# A minibinder against a Burkholderiales DUF1311 domain-containing protein

Target sequence: MNTFRTLRRFGTLALLLAAFTSHAQTLSCPRPEQLRQVNACPTEEQMRAHFNGFCSENSNAYQGKTGPCTDYQEFRRLKNTALWESADGAFDGYLSCETPASPKSGMTGLRVEKKGPITAVVCQYGPEAQLTHRTRKACTVAPACASDPAQCRAVCE

Starting binder sequence: MKVRARVESENGAWYDFIIFDDDDEDVLEAYADNDEDDYPYDNIPTFVKKDGEYYADGYKVVEVIVR

Predicted starting complex, target first:
């Protein structure tokens, strides 16, 4: 009988409750130098398989997601990515394997988006790169961000 | 604990999910990952953990990143 598992769940819940005693959390966008690649870029064989599979799945067509399917080179330009994380693990995102690695300039924008119960704090690095922190907390952009990019922070509570 | 999983469809496409892994849960809460949010909520596969390995109903799990 697996009574052992039940006791372990109670202990895990107690640790999680202690972690929620924090009040507001302030988030700053990571510097490009603090980012690291955490999985491999796809191989050419993997990219071709993904192209054929993604572009043939009816659900993607019905949801209007087959724009990249006009040809393989366009699909590859948009989908050939690898996962990157900030050193503390707070931010992550998929960055292109086609262009030079990692954003070359610092953050160009900070925004907060909501998708159901998940809030995304999004750090933009130029037109094609972004990193995201996902949380169940409510987040707002600090007002100083509008006039001073160096003051861009998100406050999550 | 947050876990990232890449799964592969029978057609060869891959999709990325964030899995929230609590110790004694057999069925795991999961969400579509980042700007390739290609799955509506209704199409998220059922994820389970068995003997330290992750499985997704209807898909092959091809990469797991635990951070």
């Amino acid at each position: 009988m697996n009574t052992f598992r039940t006791l372990r769940r109670f202990g895990t819940l107690a640790l999680l409750l202690a972690a929620f005693t924090s009040h507001a959390q302030t988030l700053s966008c990571p510097r490009p130098e603090q980012l690291r690649q955490v999985n491999a870029c796809p191989t050419e064989e993997q990219m071709r398989a993904h192209f054929n599979g993604f572009c043939s799945e009816n659900s993607n067509a019905y949801q209007g997601k087959t724009g990249p399917c006009t040809d393989y080179q366009e699909f590859r330009r948009l989908k050939n990515t690898a996962l990157w994380e900030s050193a503390d693990g707070a931010f992550d995102g998929y960055l292109s394997c086609e262009t030079p690695a990692s954003p070359k300039s610092g953050m160009t924008g900070l925004r907060v988006e909501k998708k159901g119960p998940i809030t995304a704090v999004v750090c933009q690095y130029g037109p094609e790169a972004q990193l995201t922190h996902r949380t169940r907390k409510a987040c707002t952009v600090a007002p100083a961000c509008a006039s001073d990019p160096a003051q861009c922070r998100a406050v999550c509570e | 604990m947050k876990v990232r999983a890449r799964v592969e469809s029978e057609n060869g496409a891959w999709y990325d999910f964030i899995i929230f892994d609590d110790d004694d849960e057999d069925v795991l809460e999961a969400y579509a990952d980042n700007d390739e949010d290609d799955y509506p909520y209704d199409n998220i596969p059922t994820f389970v953990k068995k003997d330290g390995e992750y499985y997704a109903d209807g898909y092959k799990v091809v990469e797991v990143i635990v951070r």

The site on this DUF1311 domain-containing protein has a helical side and a strand side. The helical side presents target H50, G53 and F54, with E57 in an adjoining loop. The target's strands carry nonpolar L83 and I118, aromatic Y94, acidic E85 and D92, and basic K115 and R134, with R136 just beyond. The 67-residue binder meets this surface with its own strands and their connecting loops.

Every structure and outcome here reflects how a predictive model sees the interface, and none comes from an experiment. Residues belong to the binder unless marked as the target's.

## The central strands and their flanks

The first design, I18Q + D33F, is favored by the calculation over the start. In its loop, D33 bonds to target Y94 and R134 but sits near the like charge of target D92. F33 instead packs against target L83, D92 and Y94, while position 18 stays against target R134. Replacing repulsion with a ring plausibly helps, though the two edits are not separated. Both enter the current lead.

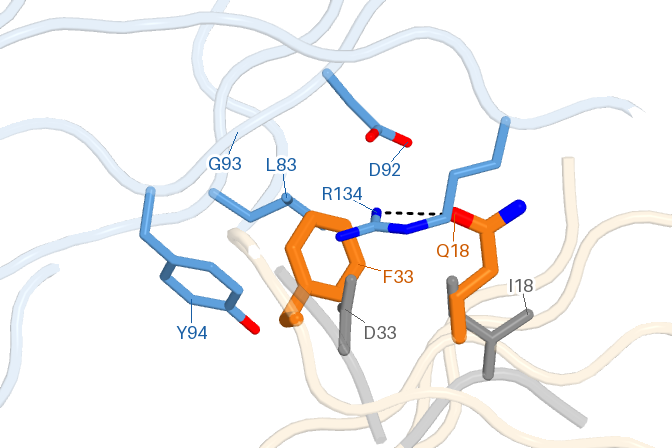
D33F and I18Q near target L83, D92, Y94 and R134, with old side chains gray, new ones orange and target residues blue. The close-ups each come from a single predicted structure, whose polar contacts are dashed; the text follows the consensus of the predictions, so the two can differ.

R6V + D38E is strongly disfavored by the calculation. Position 6, on the first strand, only grazes target Y94 in either form, and the longer E38 gains a salt bridge to target K115. Elsewhere, R4 loses its bridge to target E85 and W14 leaves target P42 and Q46, losses that may outweigh the new charge pair.

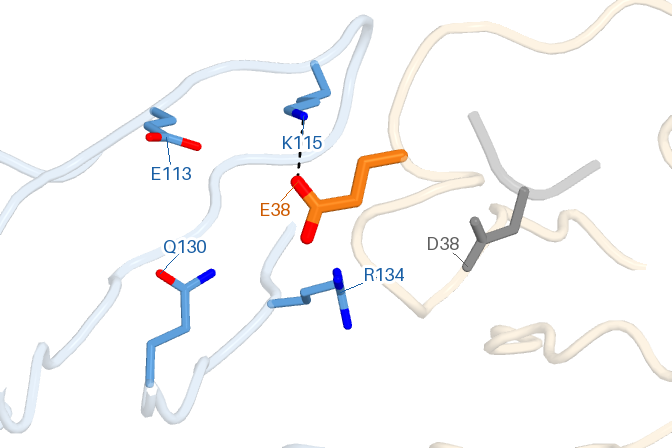
D38E with target K115 and R134, the old binder superimposed on the new pose.

The calculation disfavors R4K + W14Y + D16E + D21E. K4 keeps the arginine's contacts, and position 21 stays clear of the target. On the second strand, W14 spans target P42, Q46, M47 and H50, whereas the smaller Y14 reaches only H50 and loses the backbone hydrogen bond there. E16 also drops a hydrogen bond to target Y94. Reduced coverage is a likely cost.

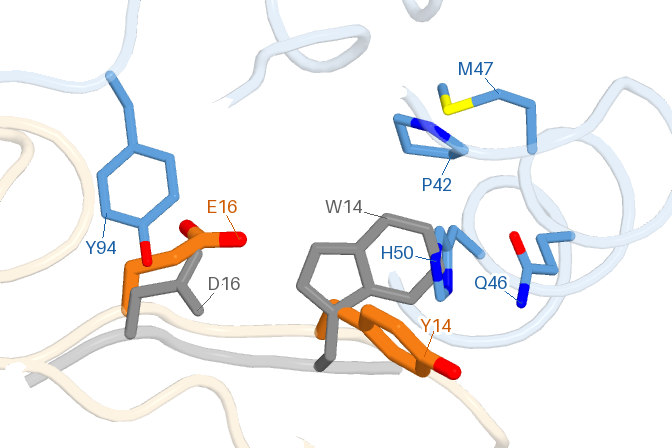
W14Y and D16E with target P42, Q46, M47, H50 and Y94.

A13L + F20L + D22E + R67M is disfavored by a wide margin. L13 adds contact with target H50, but L20 gives up the phenylalanine's packing on target I118, R134 and R136, and E22 loses a salt bridge to target R136. At the C-terminus, M67 trades a bridge to target E85 for packing on target L83 and D92. The added packing seems insufficient to replace what is lost.

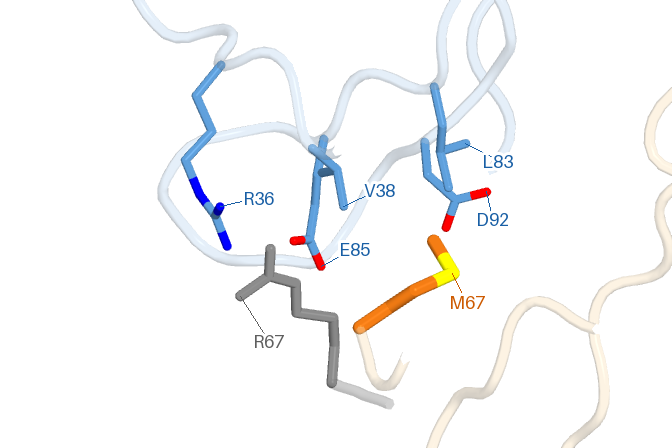
R67M among target R36, V38, L83, E85 and D92.

With Y15N + Q18Y, the calculation strongly disfavors the design. Y15, on the second strand, lies against target F54 and E57 and hydrogen-bonds to target E57 and N60, while the short N15 makes no lasting contact. Y18 packs on target R134 as the glutamine does, so the missing ring at 15 is the more evident suspect.

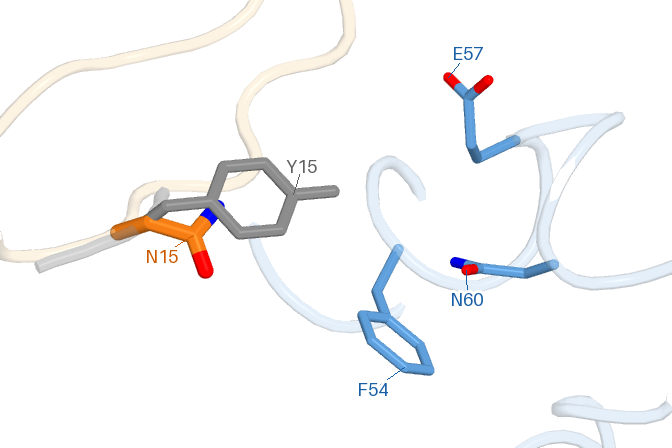
Y15N beside target F54, E57 and N60.

S9Y + F20D + E29Q + R67A is also heavily disfavored. Y9 loses the serine's hydrogen bond to target E57, and D20 abandons the patch around target I118. Q29 reduces a salt bridge with target R136 to a hydrogen bond, and A67 is too short to pair with target E85. With so many losses, no single edit can be blamed.

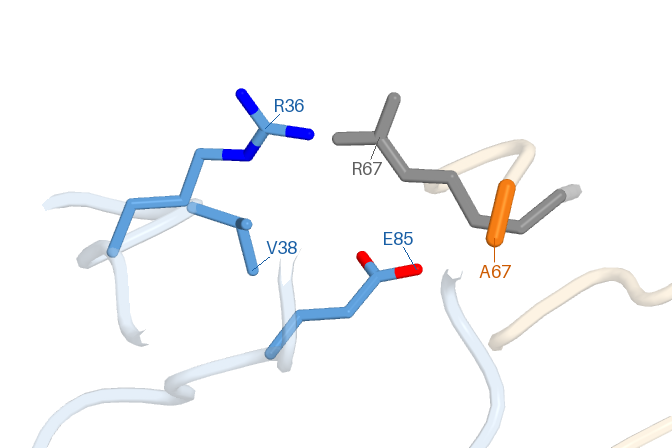
R67A near target R36, V38 and E85.

## Around target L83 and D92

R4F is favored by the calculation. On the first strand, R4 packs on target L83 and bridges to target E85 and D92. F4 gives up both bridges and packs against target L83 and D92. Nearby K2 takes over the pairing with target E85, and Y31 gains contacts with target K115. A ring probably suits the leucine surface, especially when a neighbor can serve the acids. F4 joins the current lead.

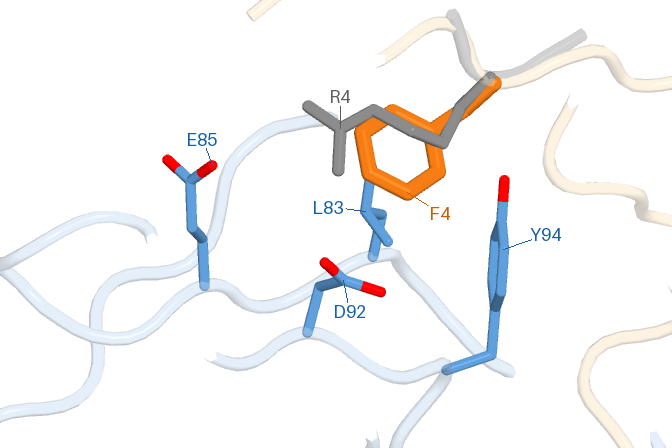
R4F with target L83, E85, D92 and Y94.

The calculation strongly disfavors F4L + Y15P + F20Q + F33T. Four rings disappear together, removing aromatic packing near target L83, F54, I118 and Y94, and proline is poorly suited to the strand at 15. The model cannot place this binder reliably, so its new contacts are unknown.

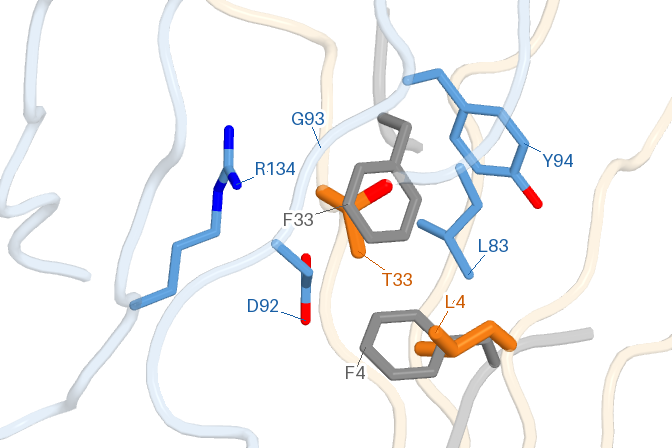
F33T and F4L with target L83, D92, G93, Y94 and R134.

F4H + V7I + S9N + D38S comes out disfavored. H4 still packs on target L83 and D92 and adds a hydrogen bond to the latter. N9, however, loses the bond to target E57, and K2 loses its bridge to target E85. Positions 7 and 38 have little contact either way. Those lost bonds, or a more polar ring against leucine, could explain the decline.

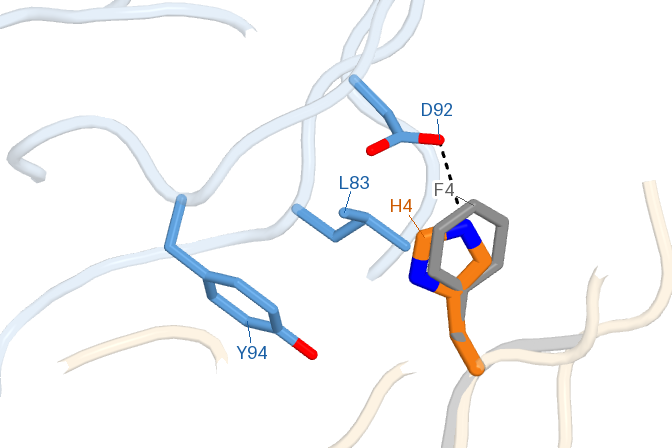
F4H beside target L83, D92 and Y94.

The calculation is essentially indifferent to N11K + F33D. In the loop between the first two strands, N11 touches target G53, while K11 also reaches target S56 and E57 and bonds to the backbone of that serine. D33 recovers its bridge to target R134 but again approaches acidic target D92. A gain and a loss may be cancelling, and the current lead is unchanged.

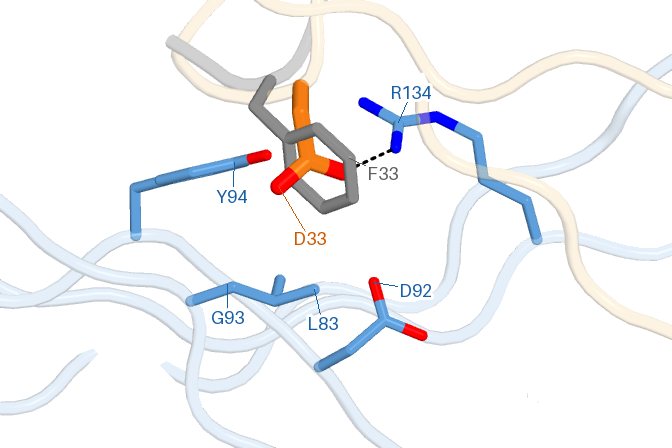
F33D among target L83, D92, G93, Y94 and R134.

## The helical edge

N11K + Y15F + D37E + N43G is favored by the calculation. K11 again bonds to the backbone of target S56 and lies along target S56 and E57. Loop residue E37 packs on target K65 and forms a backbone hydrogen bond with it, where D37 only grazes it. F15 loses the tyrosine's hydrogen bonds and scarcely meets target F54, and G43 loses a bond to target S59. Elsewhere, R6 gains a bond to the backbone of target T81. The longer side chains at 11 and 37 may supply the benefit, though neither is tested alone. All four edits pass into the current lead.

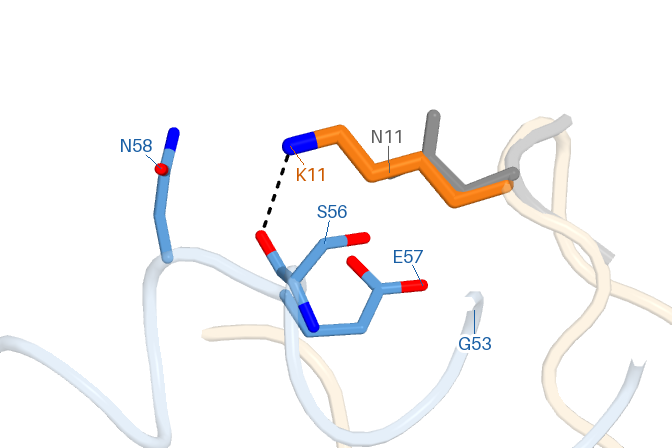
N11K beside target G53, S56, E57 and N58.

The calculation disfavors A13M + D16N + E29Q + E63M. On the second strand, M13 extends the alanine's contact with target F54 to target G53 and E57, while N16 and Q29 keep their packing. M63 cannot retain the glutamate's hydrogen bond to target N39, and R6 loses its bond to the target T81 backbone. These polar losses may count for more than the extra surface.

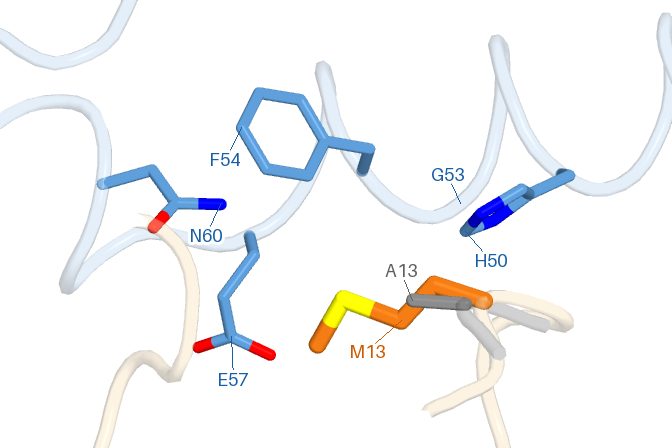
A13M against target H50, G53, F54, E57 and N60.

## Target Y94 and the surrounding surface

F33D, now on its own, is strongly disfavored. F33 packs against target G93, Y94 and R134, whereas D33 retains only the tyrosine. The binder shifts, and R6 and K11 lose their bonds to the target backbone. The ring appears to steady this pose. The earlier tie involving F33D came in a different background and alongside N11K, which may have masked a cost.

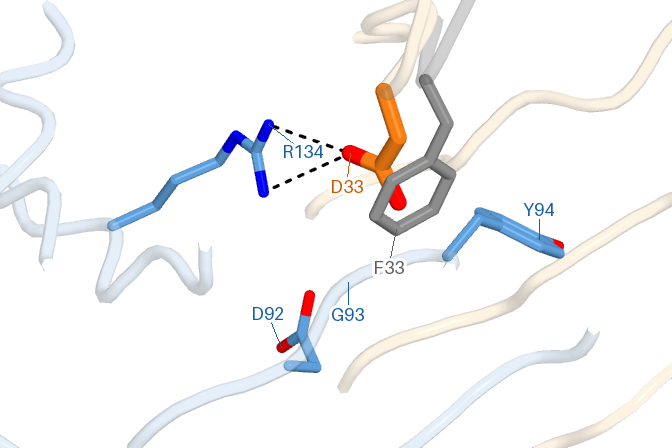
F33D with target D92, G93, Y94 and R134.

K2L + D16R + F33Y + E36L is sharply disfavored by the calculation. Y33 keeps the ring's packing and adds hydrogen bonds to target D92 and G93, R16 bonds to target T81, and position 36 remains out of contact. L2, though, forfeits the lysine's bridges to target E85 and D92 and its bond to the backbone of target G89. Leaving these acids without that partner is a plausible cause, as is R6 losing its bond to the target T81 backbone.

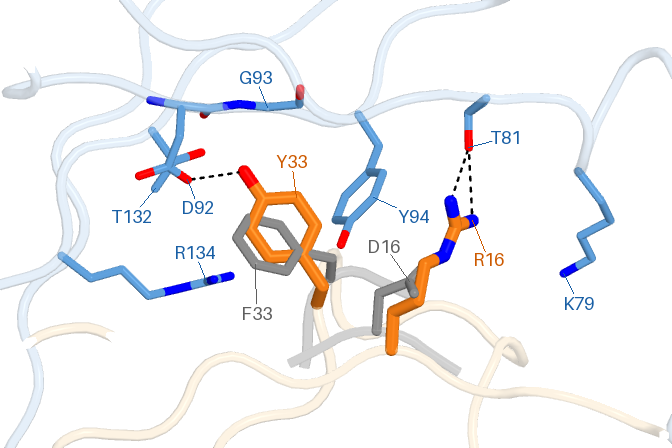
F33Y and D16R with target T81, D92, G93, Y94 and R134.

For A13W + F20W, the calculation's verdict is unfavorable. Both tryptophans cover more surface, W13 spreading from target H50 to N60 and W20 adding target T135 and R136. Yet S9 loses its hydrogen bond to target E57, and W14 its backbone bond to target H50. The added bulk may push neighbors out of bonding position.

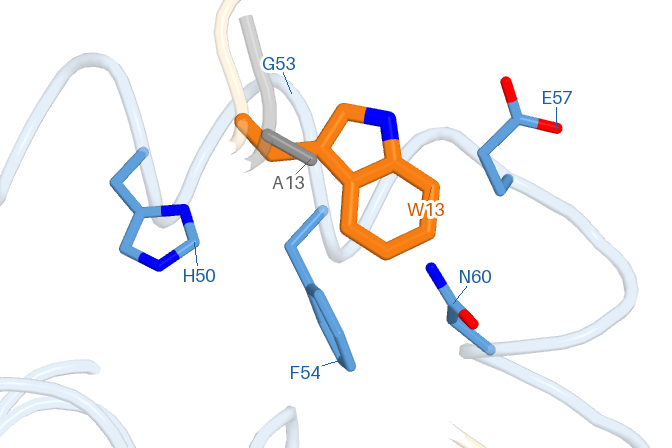
A13W against target H50, G53, F54, E57 and N60.

The single edit R6Y is strongly disfavored. R6 hydrogen-bonds to both the side chain and backbone of target T81, while Y6 packs on target H50 instead. The pose moves, and S9 and K11 lose their bonds to target E57 and S56. Since the design containing valine here also fares poorly, arginine's length and polar tip may help position the first strand.

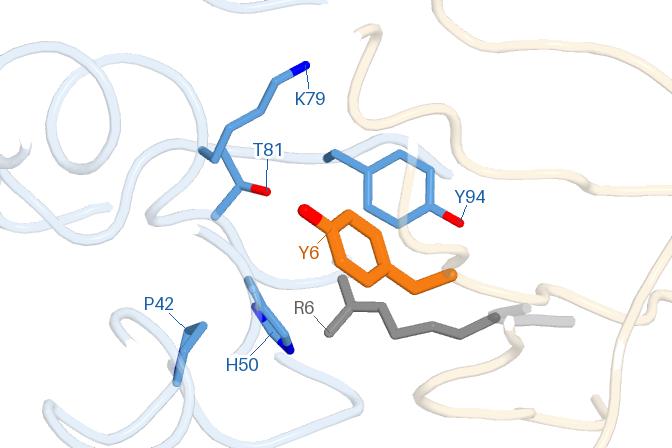
R6Y among target P42, H50, K79, T81 and Y94.

The calculation strongly disfavors Y31G. From the third strand, Y31 packs against target K115, I118 and R134, whose hydrocarbon portions suit an aromatic ring. With glycine, no dependable binding pose emerges. Y31 therefore looks like an anchor, although glycine could also weaken the binder's own strand.

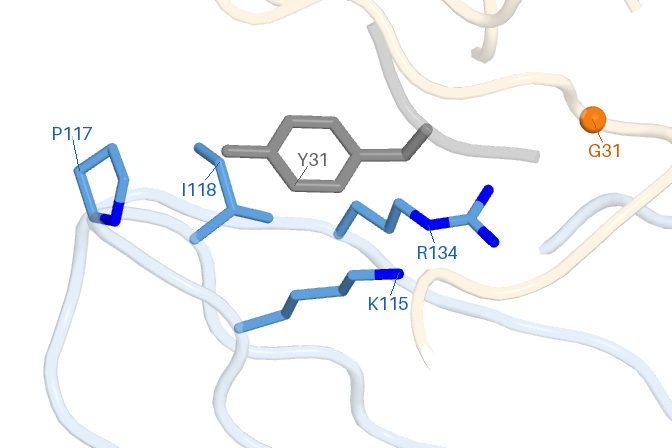
Y31G with target K115, P117, I118 and R134, the variant superimposed on the earlier design's pose.

## Beside target G53 and E57

K11S + Q18I is disfavored by the calculation. S11 exchanges the bond to target S56 for bonds to target E57 and the backbone of target G53. I18 still packs on target R134 but lacks the hydrogen bond that Q18 makes in the current lead. F20 also leaves target I118, and D22 loses its bridge to target R136, so the cost may lie on that flank.

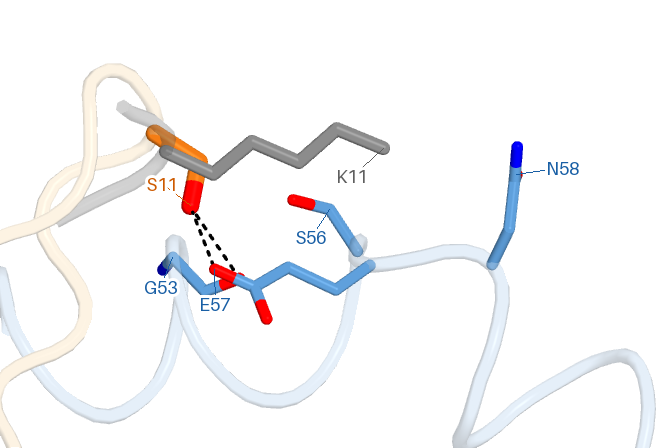
K11S beside target G53, S56, E57 and N58.

The calculation also disfavors A13Q + E63N. Q13 adds contact with target G53, but S9 and K11 lose interactions with target E57. The shorter N63, on the sixth strand, no longer reaches target N39. Every design that enlarges A13 is disfavored, which suggests limited room, although each also carries other edits.

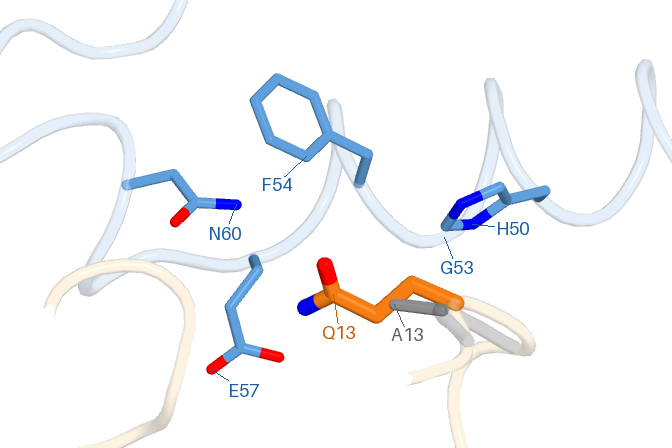
A13Q against target H50, G53, F54, E57 and N60.

## The interface as a whole

The best design carries R4F + N11K + Y15F + I18Q + D33F + D37E + N43G. The calculation strongly favors it over the start and predicts its interface with confidence.

Final binder sequence: MKVFARVESEKGAWFDFQIFDDDDEDVLEAYAFNDEEDYPYDGIPTFVKKDGEYYADGYKVVEVIVR

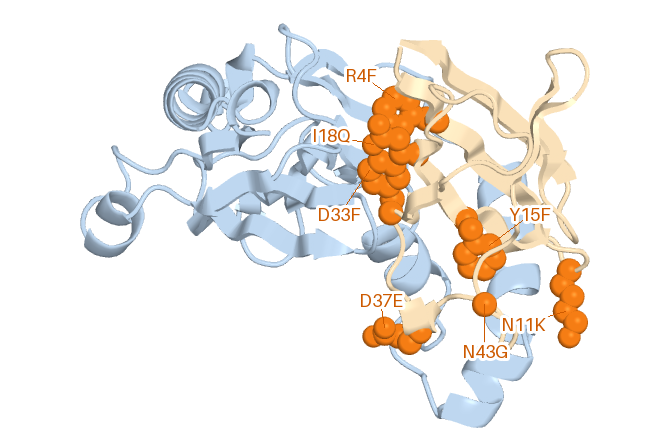
The final complex, with the target pale blue, the binder pale orange and side chains that differ from the start as orange spheres.

The predictions favor aromatic rings across the target's strands: F4 on target L83, F33 on target G93 and Y94, and Y31 against target K115, I118 and R134. They also favor the long hydrogen-bond donor R6 beside target T81. These four positions have the firmest support, from single edits.

Combined edits suggest keeping W14 over target H50, F20 on target I118, and a small residue at 13. Around this packing, the predictions favor K2 and R67 facing the target's acids, S9 and K11 near target E57, Q18 at target R134, D22 at target R136, and E63 reaching target N39.

The changes to avoid, by these predictions, are stripping the anchoring rings, putting an acid at 33 beside target D92, and adding bulk that costs neighboring residues their hydrogen bonds.